# Mutants of a nanobody against a DUF1579 protein

The target is a DUF1579 domain-containing protein from Bacteroidota.

Target sequence: MKTKTQLLLILLLLSMSRSTFAQNQPSQPDMQAMMANMMPGQVQAMMAKSVGDWKADITMWMDPSQPASKTTAKVRNDMMMDGRYLSTKYTGTMMGKPFEGMGLMAYNNATKMFYSSWVDNMSTGMSQLSGTWKDENKSIELRGVTNDPMSGKDMMMRQVLTFQNDNTQLMEMYMTMNGQEMKTMEIKMTR

Starting nanobody, numbered sequentially like the target: EVQLVESGGGLVRAGGSLRLSCAASLRTANYGNISLGWFRQDPGKEREFVAAIPYSGDDTSYPDSVKGRFTISKDNARNAVYLQMNNLKPEDTAVYYCAVIYAANSPFNLFAYWGQGTQVTVSS

Here is the predicted structure of the unmutated complex.
Amino acid sequence: MKTKTQLLLILLLLSMSRSTFAQNQPSQPDMQAMMANMMPGQVQAMMAKSVGDWKADITMWMDPSQPASKTTAKVRNDMMMDGRYLSTKYTGTMMGKPFEGMGLMAYNNATKMFYSSWVDNMSTGMSQLSGTWKDENKSIELRGVTNDPMSGKDMMMRQVLTFQNDNTQLMEMYMTMNGQEMKTMEIKMTR
Amino acid sequence: EVQLVESGGGLVRAGGSLRLSCAASLRTANYGNISLGWFRQDPGKEREFVAAIPYSGDDTSYPDSVKGRFTISKDNARNAVYLQMNNLKPEDTAVYYCAVIYAANSPFNLFAYWGQGTQVTVSS
Repeated sequence: MKTKTQLLLILLLLSMSRSTFAQNQPSQPDMQAMMANMMPGQVQAMMAKSVGDWKADITMWMDPSQPASKTTAKVRNDMMMDGRYLSTKYTGTMMGKPFEGMGLMAYNNATKMFYSSWVDNMSTGMSQLSGTWKDENKSIELRGVTNDPMSGKDMMMRQVLTFQNDNTQLMEMYMTMNGQEMKTMEIKMTR
Repeated sequence: EVQLVESGGGLVRAGGSLRLSCAASLRTANYGNISLGWFRQDPGKEREFVAAIPYSGDDTSYPDSVKGRFTISKDNARNAVYLQMNNLKPEDTAVYYCAVIYAANSPFNLFAYWGQGTQVTVSS
């Protein structure tokens, strides 16, 4: 039974492949568009403007009903894999101990979507956000879900990254808690 | 819900000692990801970190301003946390808050539940 099904699928794939190849050759403009989507483009070039060392001034609303807490960190940004991905490394101090965090950002040229992942030494999980331009070439809006470690329930996250100029950036984080969205963190990046 | 009740504050002369206590009513599915701690705050200022200890561990932490003078300890069976404050200085005068601290899986997202605070006043 599996052997007949596998043979049929292989024959279908071969038939589709040969038929498509024989009848539908891509034009030169179709080939260039496909190649351009695989290569770093204007968005990756924009992301590459962030390469270098930065100071982060961090504001945290640990309790939205209370005044914020502040700290600082050093940040190193690098482009990876022939200019395709932006890596971010934070180092600093959190509650008297060394802090380390790492982020990775991607933009898919074909789908026009941003992706961002984060890990640090304060937890054991990974956050993953995705989204689009909020204001093209000026700000990105990303959304995702994390788990509230106290309740075990999902929390919705919204992050806004604003490229204010070549030497300043603003990152804002919002979380939905008990049906209300609240600002929980802000990072001012300068160099 | 988390409820935290601090006690042991008061008036003390410089060089003296106080021991703060915090009784916590705490239920979570995830005790491995929380810390117990103490913060302090002067009116009109930001809340300042003073001490922390993981719920599931004994690796304490302190800022330089109190290291060597303050000691945090805990009793997980009673959901209690303590702060022994020695060699107190006038600049230690503040409202002291017990805290349960946890991190969301995202950049710099620390959260806390606080008690109502206990006043510590250190006179010269």

Every structure here is computed, and every verdict on binding is a prediction rather than a measurement.

1. The reference, meaning the best design so far, is initially the starting nanobody. In its CDR3, Y102 rests on target P149 and M150, and F108 sits among target I58, M60, Y90, M94, F99 and I187. Is Y102D + F108Y predicted to weaken or strengthen its grip? To weaken it greatly. No reliable pose emerges, so contacts cannot explain the loss. A hydroxyl may suit that greasy pocket poorly, and aspartate may be repelled by target D148.

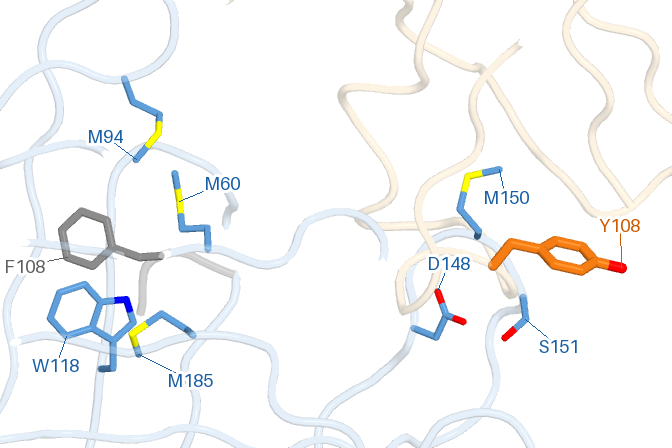
F108Y, overlaid on the reference pose near target M60, M94 and W118, with the old side chain gray, the new one orange and target residues blue. Throughout, dashed lines are the polar contacts of just the one model drawn; the text counts only contacts that most of the models share.

2. T28 in CDR1 touches target M150 and hydrogen-bonds to the P149 backbone, while N109 in CDR3 touches target M175 and hydrogen-bonds to T184. How would you characterise the predicted effect of T28E + N109H? As neutral, so the reference stays. E28 has no lasting contact, but H109 keeps the bond and adds target M173 and M185. Loss and gain may cancel.

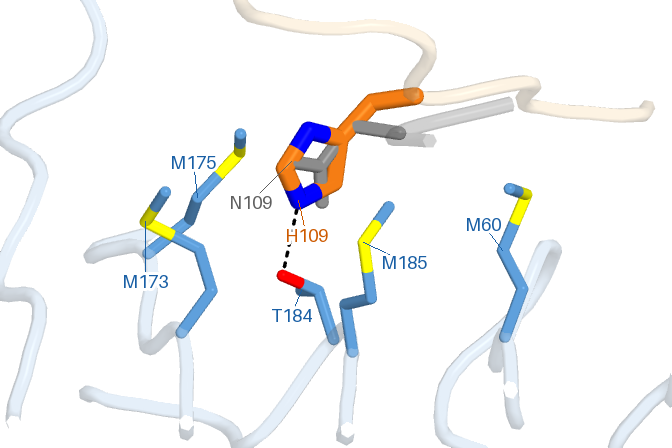
N109H beside target M173, M175, T184 and M185.

3. In CDR3, P107 lies against target W118, and F111 against target M175 and T184. Should the nanobody bind better or worse after P107V + F111Y? Worse, by the prediction. V107 reaches further targets of hydrophobic contact, including target F99, M122 and M185, but Y111 trades its old partners for target M155. Binder N105 also loses its bond to target S123, suggesting an unhelpful rearrangement of the loop.

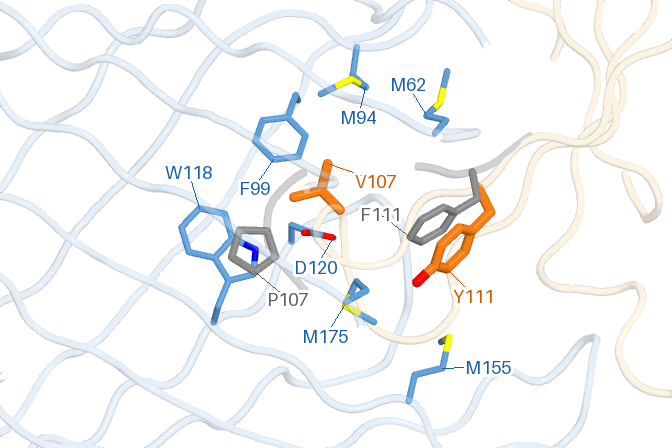
P107V + F111Y near target W118, D120, M155 and M175, with the old binder overlaid on the new pose.

4. S106 in CDR3 only grazes the target around W118 and S127, F111 meets target M175 and T184, and A112 shares a backbone hydrogen bond with target M62. Would S106F + F111W + A112L change predicted binding? Yes, it becomes far weaker. F106 lodges against target L129, M157 and M173, W111 moves to target P64 and M177, and L112 keeps the bond. The added bulk may displace the loop, since binder F108 loses target I187.

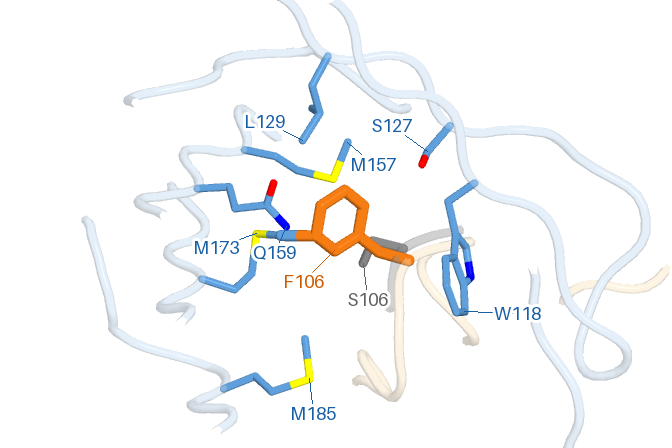
S106F among target S127, L129, M157 and M173.

5. T28 contacts target P149 and M150, and P107 contacts target W118. How does T28I + P107F affect the computed favourability of binding? Hardly at all. I28 keeps M150 without the hydrogen bond to P149, and F107 reaches target I58, M60, M94 and F99. Those residues already served binder F108, which may be why the extra ring brings no net gain.

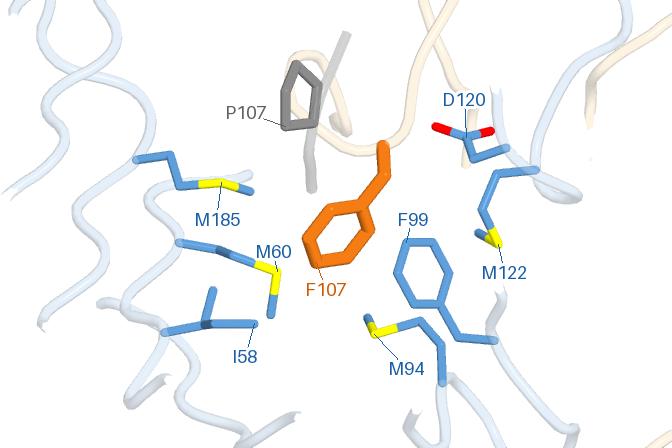
P107F among target I58, M60, M94 and F99.

6. A104 in CDR3 and N109 both touch target M175, and N109 hydrogen-bonds to target T184. Is A104L + N109Q expected to be a stronger binder than the reference, or a weaker one? A stronger one, and it becomes the reference. L104 stays on M175, while Q109 bonds to both the side chain and backbone of T184 and reaches target M185. The longer amide and larger hydrophobe plausibly fit this methionine-rich surface better, though their shares cannot be separated.

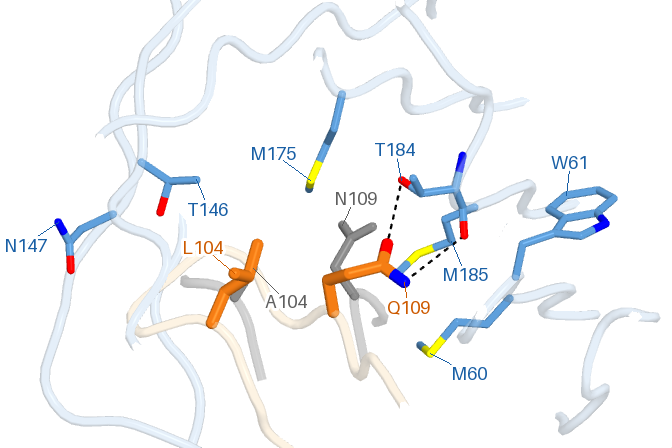
A104L + N109Q near target M175, T184 and M185.

7. Y102 covers target P149 and M150, and S106 now hydrogen-bonds to the backbones of target W118 and S127. Is Y102G + S106Y predicted to loosen or tighten the grip? To loosen it sharply. G102 merely brushes P149, and Y106 exchanges the serine's bonds for contact with target M157 and M173. Lost packing at 102 and a ring crowding the turn at 106 could both contribute.

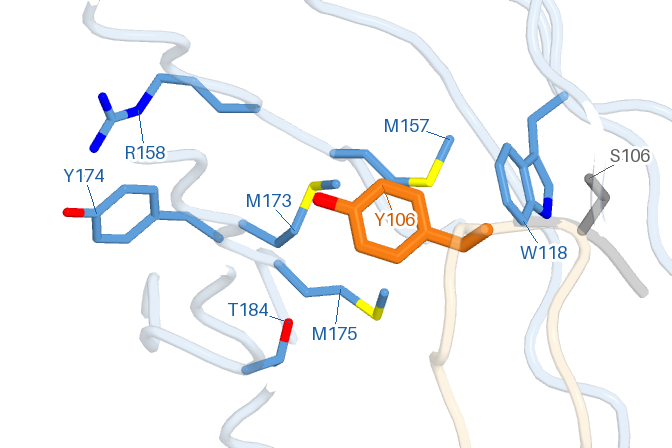
S106Y near target W118, M157 and M173.

8. N33 in CDR1 touches target P149, and S106 lies along target G125, M126 and S127. What is the predicted effect of N33A + S106G? Favourable, and both edits are carried forward. A33 has no persistent contact here. The G106 backbone bonds to target S123, and binder N105 bonds to target S123, T124 and G125. Glycine may let the turn settle more easily, which fits the poor showing of both mutants with rings at 106.

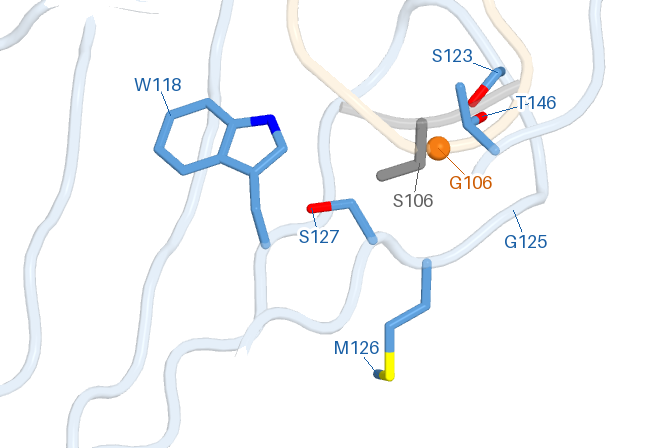
S106G beside target S123, G125, M126 and S127.

9. N30 in CDR1 skims target P149, F108 fills the pocket around target I58, M60 and F99, and Q109 bonds to target T184. Should binding be better or worse after N30I + F108W + Q109H? Much worse, the prediction says. I30 makes no regular contact, W108 adds target T71 and Y90, and H109 loses the bond to the T184 backbone. Histidine was tolerated in mutant 2, so an oversized tryptophan is a suspect, though an unproven one.

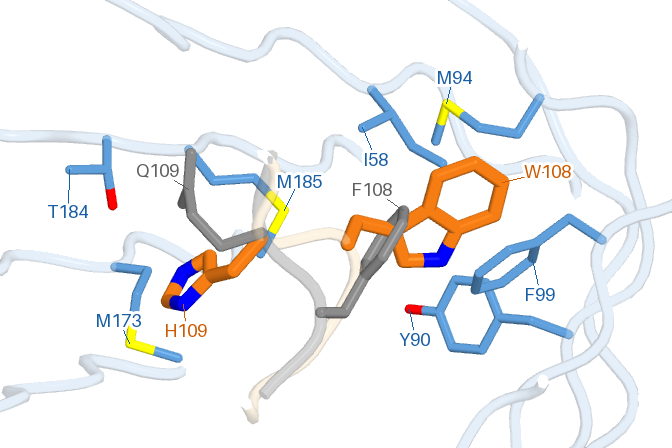
F108W + Q109H among target I58, Y90, F99, M173 and T184.

10. L110 in CDR3 nestles among target M60, M62, M94, M95 and M122, and F111 spans target M62, M155, M175, M177 and T184. Would L110A + F111N be expected to bind any differently from the reference? Yes, more weakly. A110 keeps only M62, which N111 scarcely reaches. Small or polar side chains probably leave these flexible, greasy methionines poorly covered.

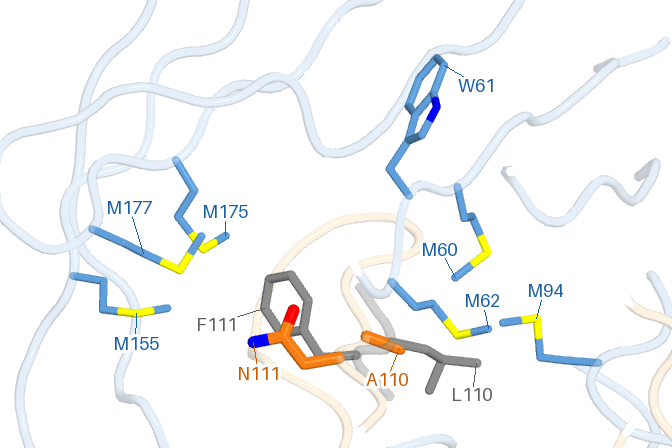
L110A + F111N near target M60, M62, M94 and M175.

11. A29 in CDR1 lightly touches target P149 and M150, and P107 now lies against target S127, T146 and M157. What does A29I + P107V do to the computed favourability of binding? It leaves it about the same. I29 remains peripheral, and V107 keeps T146 and M157. Proline seems dispensable, which shifts suspicion in mutant 3 toward F111Y, although the background differs.

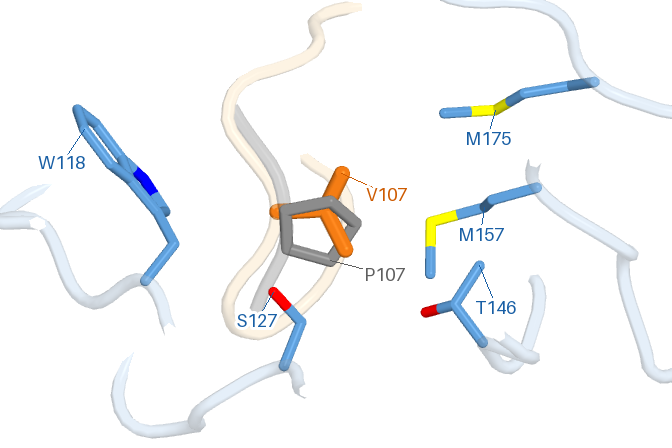
P107V near target S127, T146 and M157.

12. Y102 rests on target P149 and M150, N105 in CDR3 bonds to target S123, T124 and G125, and F111 spreads from target M62 to M175. Is Y102R + N105D + F111L a stronger or a weaker predicted binder? A stronger one, and it is the new reference. R102 keeps the tyrosine's partners and adds a salt bridge to target D148. D105 still bonds to S123, lies along target G125 to S127 and bonds through its backbone to target T146, while L111 makes only glancing contacts. The charge pair is an attractive explanation, but no edit is isolated.

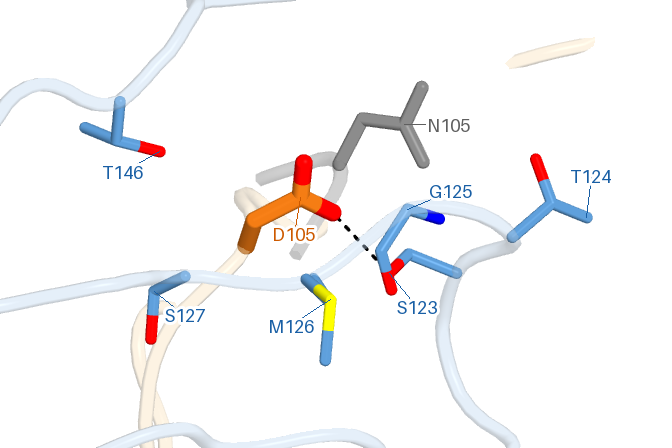
N105D beside target S123, G125, M126, S127 and T146.

13. S61 in CDR2 hydrogen-bonds to the backbone of target M95, and L110 touches target M62 and M94. Does S61N + L110Y weaken or strengthen the modelled grip? Neither, so the reference stays. N61 loses that bond but remains against target G96 and K97, while Y110 adds target M60, M95 and M122. Position 110 apparently has room for a ring, whose packing may offset the lost bond.

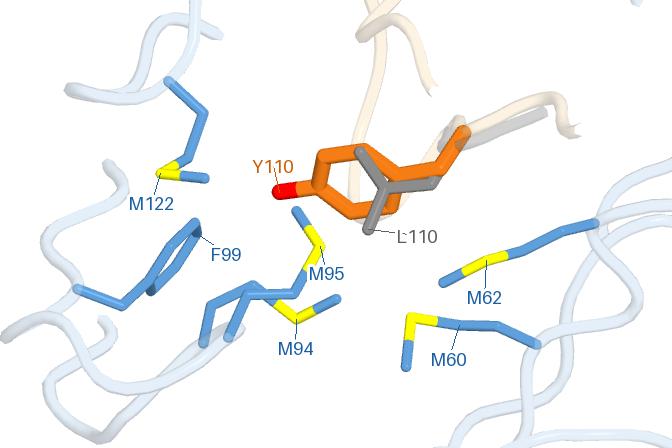
L110Y among target M60, M62, M94, M95 and M122.

14. D59 in CDR2 forms a salt bridge with target K97, and L104 contacts target N147, D148, P149 and M175. How is the predicted effect of D59E + L104V best described? As neutral. E59 preserves the bridge, and V104 keeps M175 while shifting to target T146 and M155. Each edit conserves the old chemistry, which probably explains the tolerance.

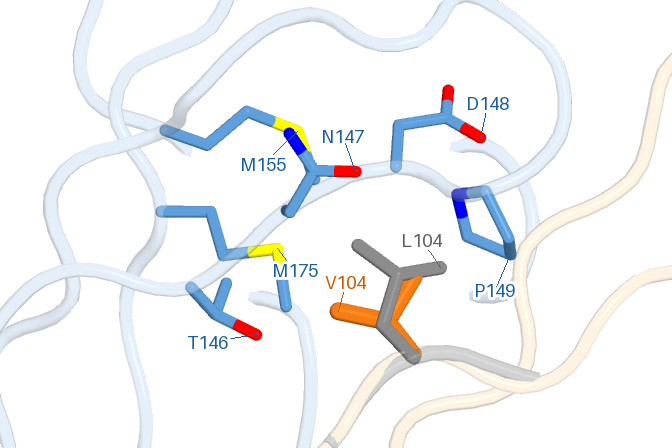
L104V near target T146, D148, M155 and M175.

15. D59 pairs with target K97, its neighbour T60 just brushes that lysine, and R102 pairs with target D148. Would the nanobody be expected to bind better or worse after D59L + T60I + R102K? Far worse. K102 retains the bridge and the contacts with target P149 and M150, but L59 cannot pair with K97 and I60 drifts out of contact. Since glutamate served at 59, losing the negative charge is the likeliest cause.

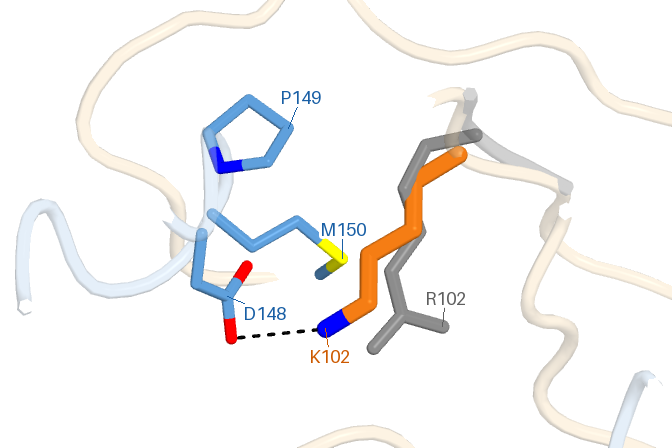
R102K beside target D148, P149 and M150.

16. L104 lies on target N147 to P149 and M175, L110 meets target M62 and M94, and L111 lightly touches several methionines of the target. Would L104I + L110G + L111I alter predicted binding? Yes, it becomes much weaker. I104 rests only on target T146, G110 loses its hold, and I111 grazes M62. Together with mutant 10, this suggests that 110 needs a substantial side chain, though the isoleucines may also fit poorly.

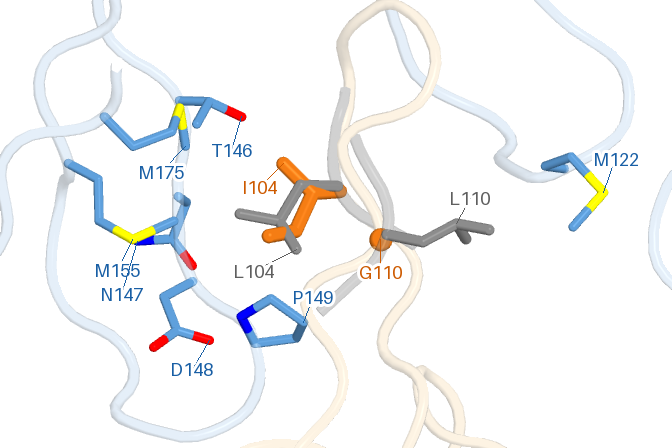
L104I + L110G, with target M122, T146, P149 and M175.

17. I101 in CDR3 touches target M62 and M95, R102 pairs with target D148, and D105 bonds to target S123. How does I101N + R102W + D105G affect the computed favourability of binding? It falls steeply. The mutant has no dependable pose, so its contacts offer no explanation. Removing a hydrophobic contact, a salt bridge and a hydrogen-bonding side chain together may be too much.

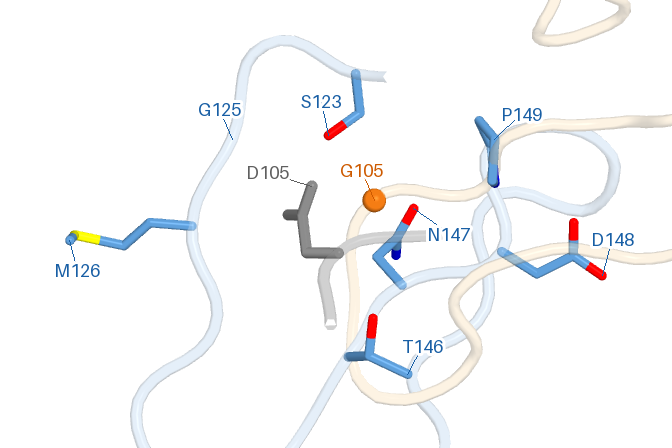
D105G, overlaid on the reference pose near target S123, G125, M126 and T146.

The best design overall is mutant 12, which carries N33A + Y102R + A104L + N105D + S106G + N109Q + F111L. It has a confidently modelled interface and is predicted to bind far better than the start.

Final sequence: EVQLVESGGGLVRAGGSLRLSCAASLRTANYGAISLGWFRQDPGKEREFVAAIPYSGDDTSYPDSVKGRFTISKDNARNAVYLQMNNLKPEDTAVYYCAVIRALDGPFQLLAYWGQGTQVTVSS

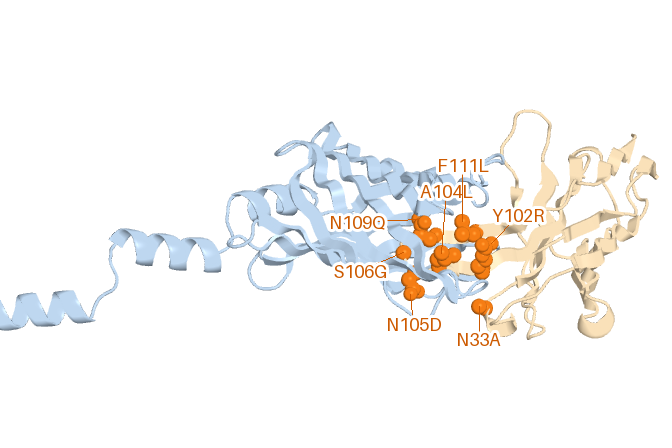
The final complex, with the target pale blue, the binder pale orange and side chains that differ from the start as orange spheres.

The predictions favour a CDR3 that covers the target's methionine-rich surface with well-sized hydrophobes. They favour phenylalanine at binder 108, in the pocket of target I58, M60, Y90, M94 and F99, and leucine or tyrosine at 110, against target M62 and M94. Isoleucine at 101 also meets target M62, and leucine or valine suits 104, near target M175.

Around this core they favour complementary polar groups: an acid at binder 59 for target K97, arginine at 102 for target D148, aspartate or asparagine at 105 for target S123, and glutamine at 109 for target T184. Glycine suits the turn at 106, and 107 tolerates several hydrophobic shapes. Unchanged framework residues contribute too, with binder E46 pairing with target K70 and binder R47 bonding to target Q66.

The predictions disfavour mutants with rings at 106, tyrosine or tryptophan at 108 or 111, very small residues at 110, aspartate, glycine or tryptophan at 102, or no acid at 59. Because every mutant combines edits, these preferences for single positions remain inferences.